Biochemist: The starting design is a nanobody against a bacterial DUF4143 domain-containing protein.

The target sequence is: MAGPLFESLVTLTVRVAAQVHRARIGHLRTSRGDREIDLVVEGLDGQVVAIEVKLSATVGDADVRHLLWLRDQMPDDVADLVVVTTGKYAYRRPDGVAVIPLGLLGA

The nanobody sequence is: EVQLVESGGGLVQPGGSLRLSCAASGFTISDYAMSWVRQAPGKGLEWIGRINTGDIEFYNPSLESLVTISRDNSKNTLYLQMNSLRAEDTATYYCARGAPGSWMFSDGGLDYWGQGTTVTVSS

A model of the two together, with the target as the first chain:
Amino acid sequence: MAGPLFESLVTLTVRVAAQVHRARIGHLRTSRGDREIDLVVEGLDGQVVAIEVKLSATVGDADVRHLLWLRDQMPDDVADLVVVTTGKYAYRRPDGVAVIPLGLLGA
Amino acid sequence: EVQLVESGGGLVQPGGSLRLSCAASGFTISDYAMSWVRQAPGKGLEWIGRINTGDIEFYNPSLESLVTISRDNSKNTLYLQMNSLRAEDTATYYCARGAPGSWMFSDGGLDYWGQGTTVTVSS
């Protein structure tokens, strides 16, 4: 129950922030169905921020693998990779993925 | 001459499914990003999604659970599968070809458009 509500709240928050910045939002899937990214935000210059949503305070390697795959596929187009969490603190992983609690998104 | 011809529209009941086709001629569909866009009566254009040359699919998040874009390169044809249709999905559905530098998530930079096929969702 809490997982779908959290995902909906994150999507709404990202949509509001995207509208303020005149950015567009997409959801990414591959044709084989082996990769999926919850949200991809595109600015007017065509660069993207890819965002995964996790109902947890912790982020492991499995949580970021589709983000890292996208960076490898489109390195000139990806400005940042983000996991949105239920935690308290924002930080950067050694692989460069930003971890951002929902409460800090949009500030 | 580049042409895109949509087909498969019609009347469908709420909760139903429909597959739209877009037959392309004058170019090879696998060489271009291809998009679906719709326009409900009296409304502006709403981007549905895009499939790029690497077969990565991008969708409007409000529609992603309801739609799937695919293409059959041997038939030079783009498809839109729509499920769980509601009255608000009543619209004219267009396929369009992405030009180089086109926007991933919008109707900008789409250089050739079909004439559209109309889907009506009504009980």

How does it sit on the target?

Structural biologist: All structures and binding changes here are computed predictions, unconfirmed by measurement. Numbering runs sequentially along each chain, not by an antibody scheme.

The binder's CDR2 lies alongside a target strand, with D55, E57 and Y59 pairing backbone to backbone with target S31, R29 and H27. Binder I56 and F58 rest on target L28, and framework P61 covers target I25, G26 and L39. Target R29 is a hub, forming salt bridges with binder E57 and E64 and hydrogen bonds with Y59, V67 and T68. In CDR3, M104 and F105 both meet target E42, and F105 also lies across target R24, I25, G26, V40 and V41.

Biochemist: Say the first round puts Y59F into the binder. Gain, loss, or no real change in binding?

Structural biologist: A large predicted loss. The tyrosine lies against target R29 and hydrogen-bonds to it. Phenylalanine keeps the ring without the hydroxyl, but this variant cannot be placed reliably on the target, so no new contacts explain the drop.

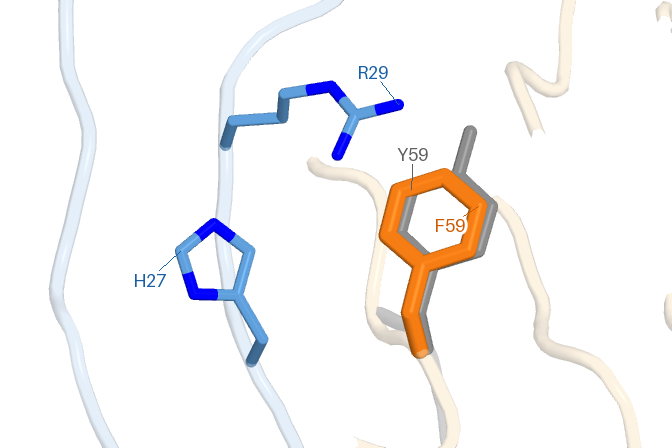
Y59F beside target H27 and R29, with the old side chain gray, the new one orange and target residues blue. Here and below, any dashes link polar atoms that lie close in one sampled model; the text counts only contacts that most of the models share.

Biochemist: Judge Y59F together with M104I: does binding drop?

Structural biologist: Yes, predicted binding drops steeply. The second substitution puts a branched side chain where a flexible methionine touches target E42. Again no dependable arrangement emerges, and since Y59F alone does badly, the effect of M104I is unclear.

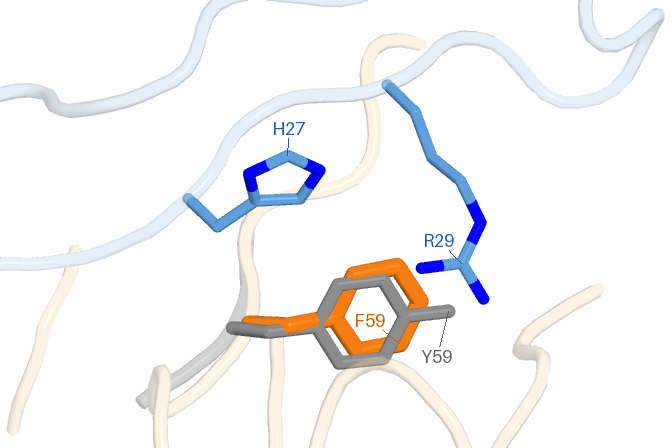
The Y59F substitution of this pair, with target H27 and R29.

Biochemist: True or false: compared with the starting design, Y59E changes binding very little.

Structural biologist: False; modelled binding deteriorates sharply. Glutamate could in principle pair with target R29, but it gives up the ring that lies against that arginine. Its actual contacts are too uncertain to describe, and the starting design remains the current lead.

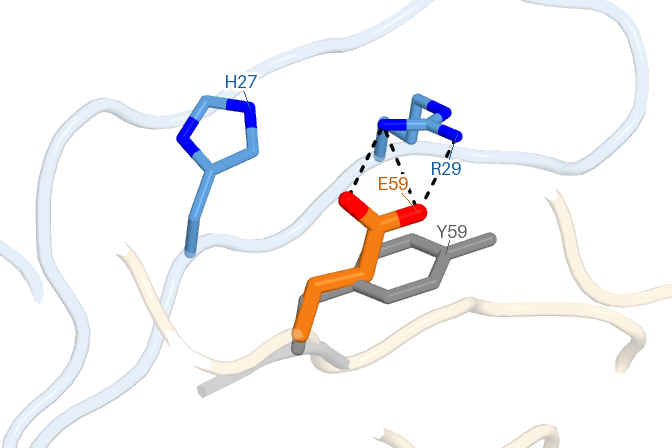
Y59E with target H27 and R29.

Biochemist: Suppose W103G goes into CDR3. Gain, loss, or no real change?

Structural biologist: A predicted gain, and this becomes the current lead. Tryptophan only grazes target E42 and G46, and glycine only grazes E42, so direct contacts explain little. Shedding a bulky, underused side chain may let the loop settle more easily.

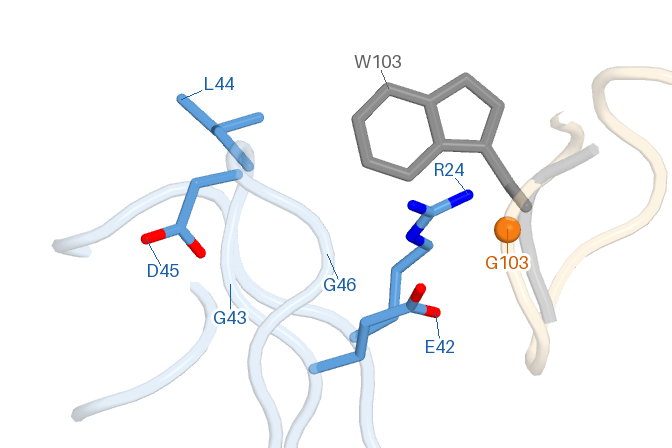
W103G near target R24, E42, L44 and G46.

Biochemist: Take E57T on that new lead: does binding drop?

Structural biologist: Yes, it is predicted to drop. Glutamate reaches target S31, resting against it and hydrogen-bonding to both side chain and backbone. Threonine keeps the strand pairing with target R29 and adds a bond to its backbone, but seems too short to hold S31. Binder M104 also loses its packing against target E42.

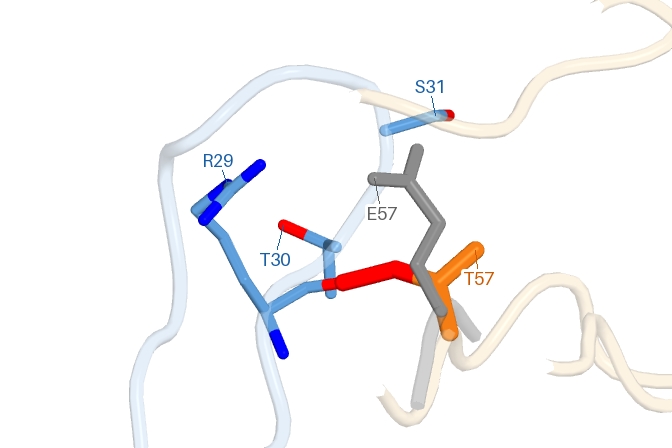
E57T with target R29, T30 and S31.

Biochemist: True or false: I51Y makes little difference to the current lead.

Structural biologist: True, as computed. Isoleucine hardly reaches target S31, whereas tyrosine settles against it. However, binder E57 loses its bond to the S31 backbone and M104 its packing on target E42, so the changes may cancel. I51 stays.

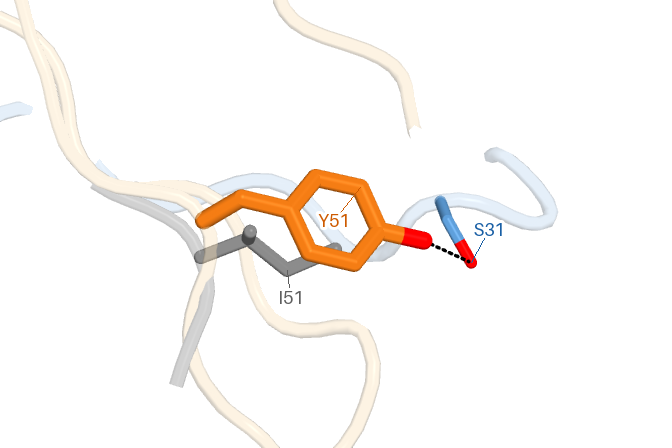
I51Y beside target S31.

Biochemist: Say we substitute Y59Q. Gain, loss, or neither?

Structural biologist: A large loss in predicted binding. Glutamine preserves the backbone pairing and packing with target H27 but no longer lies against R29. The salt bridge from binder E64 to that arginine goes too, and binder E57 loosens on target S31. The ring may help position R29 for its other partners.

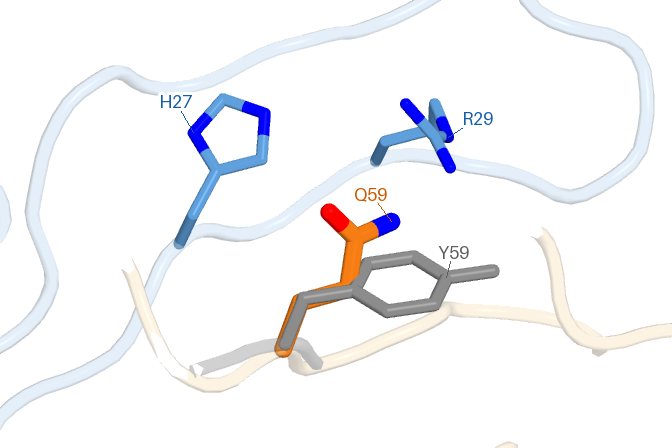
Y59Q with target H27 and R29.

Biochemist: Judge the F105M variant: does binding fall?

Structural biologist: No, the prediction climbs, and F105M joins W103G in the current lead. Methionine keeps the contacts with target I25, G26, V40 and E42, trades R24 for V41, and makes a backbone hydrogen bond to E42. A flexible hydrophobic chain probably fits this patch better than a rigid ring, even though binder E57 and M104 each give up a contact.

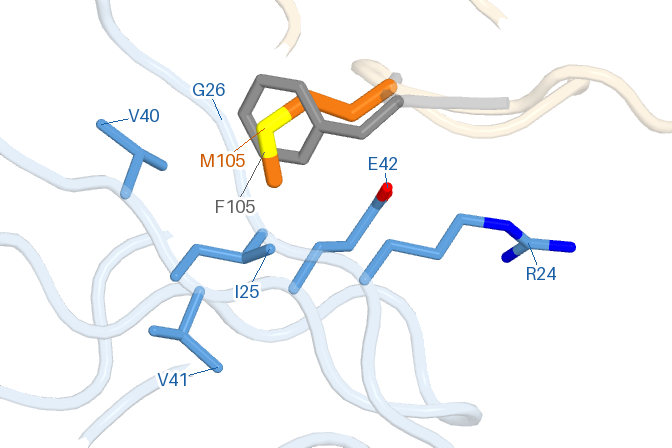
F105M among target R24, I25, G26, V40, V41 and E42.

Biochemist: True or false: on this lead, Y59E changes binding very little.

Structural biologist: False; expected binding deteriorates badly. Glutamate forms a salt bridge with target R29, but binder E64 loses its own, and the tyrosine's packing against target H27 and R29 disappears. It looks like one charge pair exchanged for another at the cost of the ring.

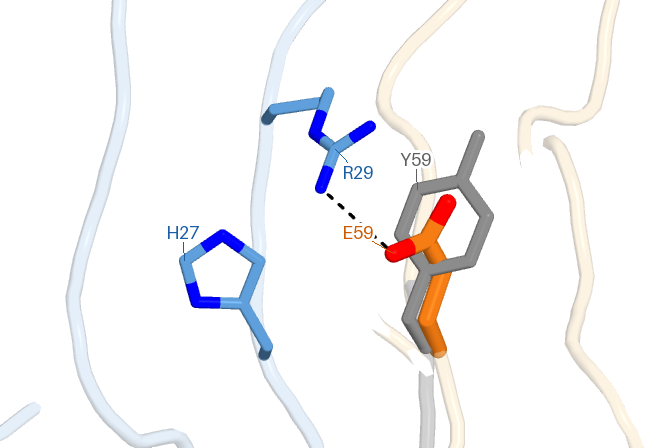
Y59E alongside target H27 and R29.

Biochemist: Imagine M105Y in the binder. Gain, loss, or no real change?

Structural biologist: A large computed loss. Tyrosine leaves target I25 and G26 for V48 and M74, and the backbone bonds from binder positions 104 and 105 to target E42 vanish. The binder shifts, bringing its R50 into a salt bridge with E42 but also near the like-charged target R24. The ring apparently cannot sit where methionine does.

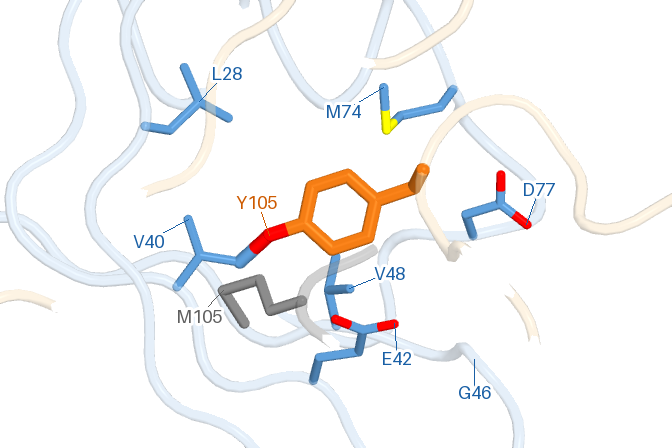
M105Y, with the old binder laid onto the new pose, near target V40, E42, V48 and M74.

Biochemist: Consider Y59H: does binding drop?

Structural biologist: Yes, sharply in the prediction. Histidine retains the backbone pairing with target H27 and still touches and hydrogen-bonds to R29. But packing on H27 goes, as do binder E64's salt bridge to R29 and binder P61's contact with target L39. A smaller, more polar ring seems inadequate here.

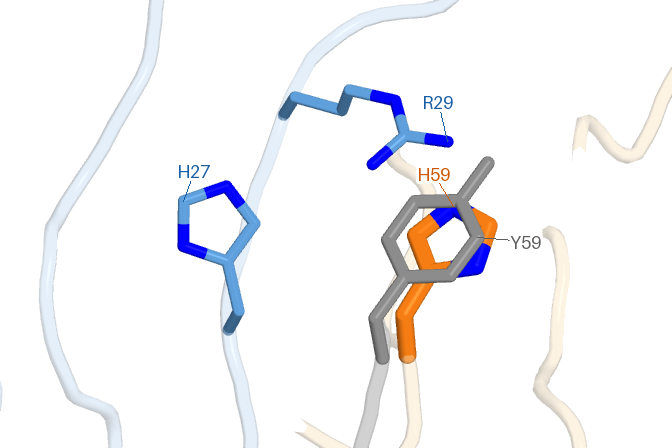
Y59H with target H27 and R29.

Biochemist: True or false: Y59F, now on the current lead, changes binding very little.

Structural biologist: True, by the prediction. Phenylalanine keeps the backbone pairing with target H27 and the packing on R29, while losing the R29 hydrogen bond and the H27 packing. Nothing is lost elsewhere, suggesting that the six-membered ring matters more than its hydroxyl. That holds only in this background, since the same substitution does badly in the starting design. Y59 stays.

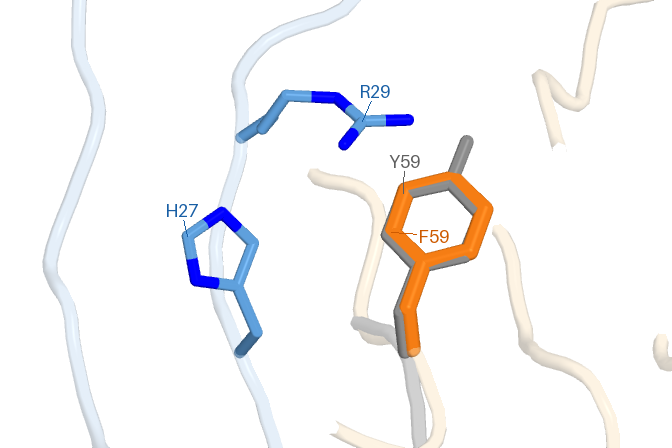
Y59F alongside target H27 and R29.

Biochemist: Say I56T and M105F go in together. Gain, loss, or neither?

Structural biologist: A large predicted loss. Threonine keeps isoleucine's contact with target L28 but loses W69. Phenylalanine moves off target I25 and G26 toward L28, V48 and M74, and the CDR3 backbone bonds to target E42 break. Both sites change, so neither substitution can take the blame alone.

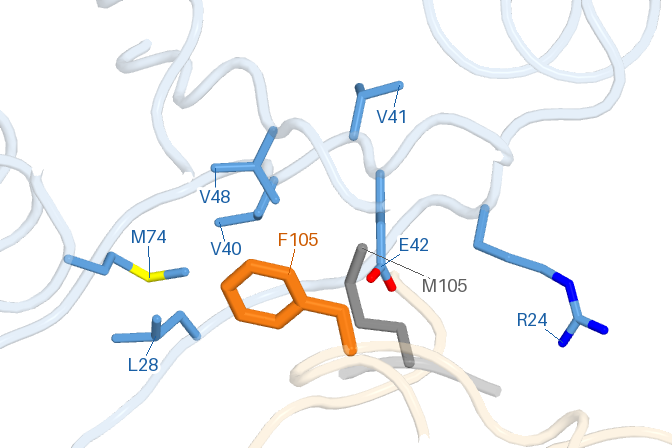
The M105F substitution of this pair, near target L28, V40, E42, V48 and M74.

Biochemist: Judge G103S with G108E: does binding drop?

Structural biologist: No, modelled binding climbs, and both enter the current lead. Serine hydrogen-bonds to target E42, which glycine merely brushes. Position 108 goes from having no stable contact to a salt bridge with target R24, and binder M104 regains its packing on E42. Both new side chains suit their charged partners, though this round cannot separate their contributions.

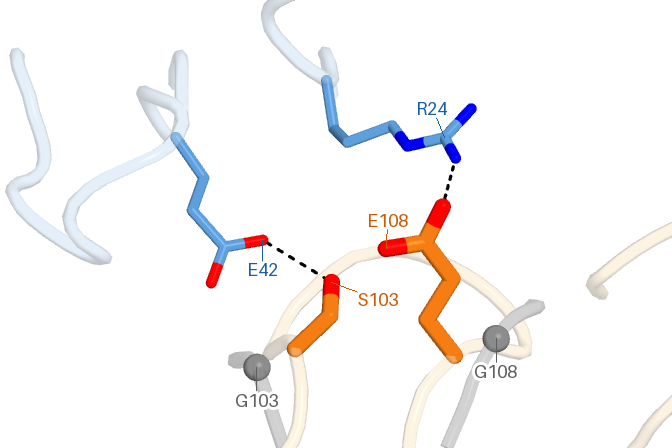
G103S and G108E with target R24 and E42.

Biochemist: True or false: M105F alone changes this lead very little.

Structural biologist: False; predicted binding deteriorates greatly. Phenylalanine still covers target I25, G26 and V40 and keeps the backbone bond to E42, but stops packing against E42. Binder E57 even gains a salt bridge to target R29. These modest changes do not explain so large a drop, but the comparison isolates the preference for methionine.

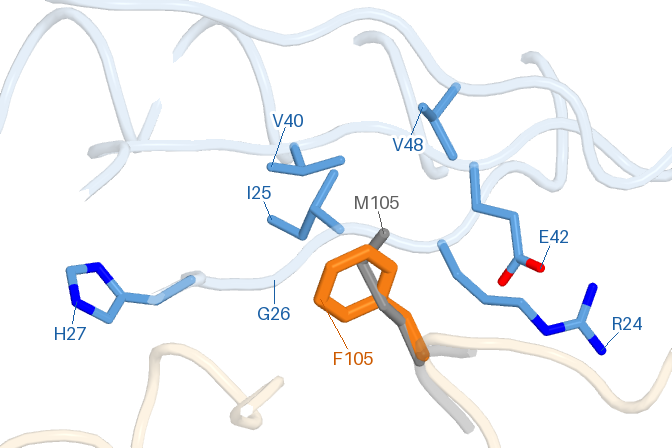
M105F among target I25, G26, V40 and E42.

Biochemist: Suppose we combine S103W and M105F. Gain, loss, or no real change?

Structural biologist: A large loss, as modelled. Tryptophan leans on target R24 and L44, and a backbone bond to E42 replaces serine's side-chain bond. Phenylalanine keeps methionine's partners and adds R24, while binder M104 loses target V48 and D77. The added bulk may displace the loop, although M105F is already costly alone.

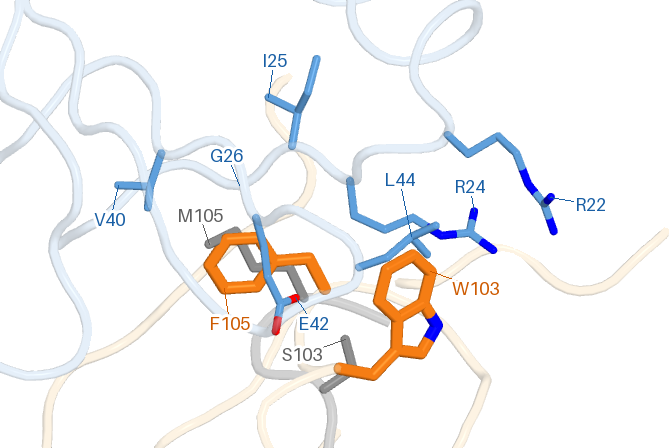
M105F and S103W near target R24, I25, G26, V40, E42 and L44.

Biochemist: Take E57T with S103W: does binding fall?

Structural biologist: Yes, it is expected to fall a long way. Threonine again lets go of target S31, and binder D55 loses a bond there too. Tryptophan exchanges serine's bond to target E42 for one to D77 and spreads over E42, V48, L70 and M74, while binder M104 loses packing on E42 and D77. Tryptophan may compete with its neighbour, but its share of the loss is uncertain.

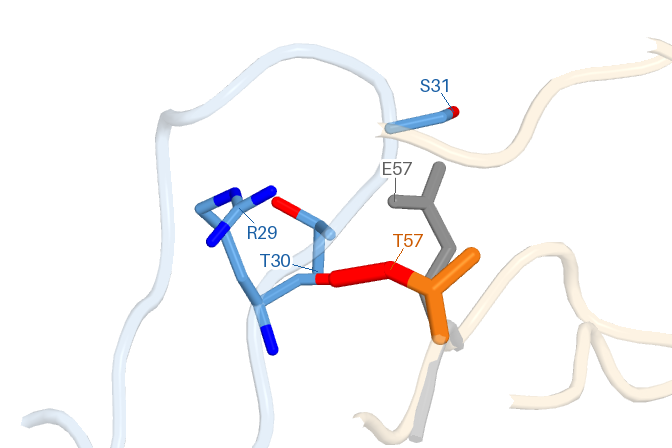
The E57T substitution of this pair, with target R29, T30 and S31.

Biochemist: True or false: D107H changes binding very little.

Structural biologist: True; predicted binding holds steady. Neither aspartate nor histidine makes a lasting target contact from this CDR3 position, which fits the indifference to charge. D107 stays.

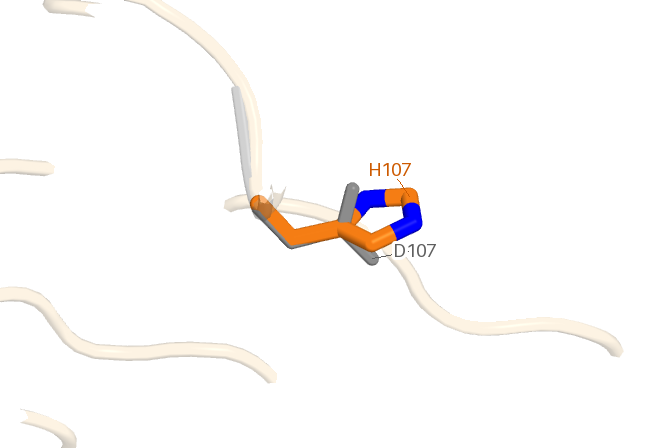
D107H, with no target residue close enough to be drawn.

Biochemist: Which design comes out best overall?

Structural biologist: The one carrying W103S, F105M and G108E relative to the start, which it far surpasses in predicted binding, with a confidently modelled interface.

Its sequence is: EVQLVESGGGLVQPGGSLRLSCAASGFTISDYAMSWVRQAPGKGLEWIGRINTGDIEFYNPSLESLVTISRDNSKNTLYLQMNSLRAEDTATYYCARGAPGSSMMSDEGLDYWGQGTTVTVSS

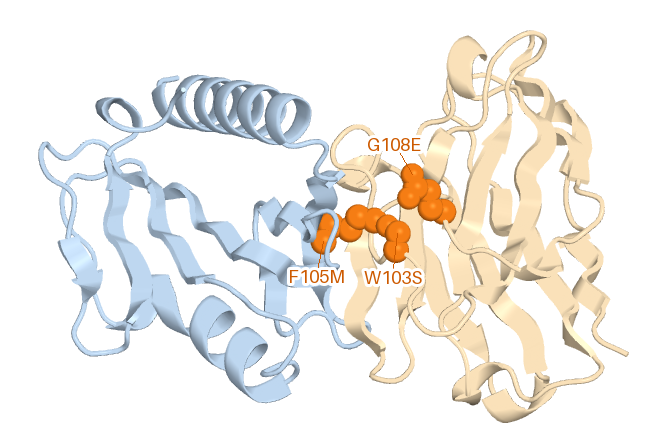
The whole final complex, with the target pale blue, the binder pale orange and the side chains that differ from the start as orange spheres.

Biochemist: So what does this target want from a binder?

Structural biologist: The predictions favor two anchors. One is CDR2, paired through its backbone with target H27, R29 and S31. Binder I56 and F58 supply hydrophobic cover for target L28 and M74, and position 57 does better with glutamate, long enough to reach S31, than with threonine. Position 59 wants a six-membered aromatic ring against R29, which framework E64 holds in a salt bridge. Tyrosine is the dependable choice, with phenylalanine tolerated in only one background.

The other anchor is CDR3, around target E42. Binder M104 and M105 offer it backbone hydrogen bonds, with the flexible M105 lying over target I25, G26 and V40. A small residue is favored at 103, and the best combination has serine there bonding to E42 and glutamate at 108 facing target R24.

The predictions argue against glutamate, glutamine or histidine at binder position 59, aromatic rings at 105 and tryptophan at 103. They also suggest caution with any new contact that comes at the expense of its neighbours' contacts.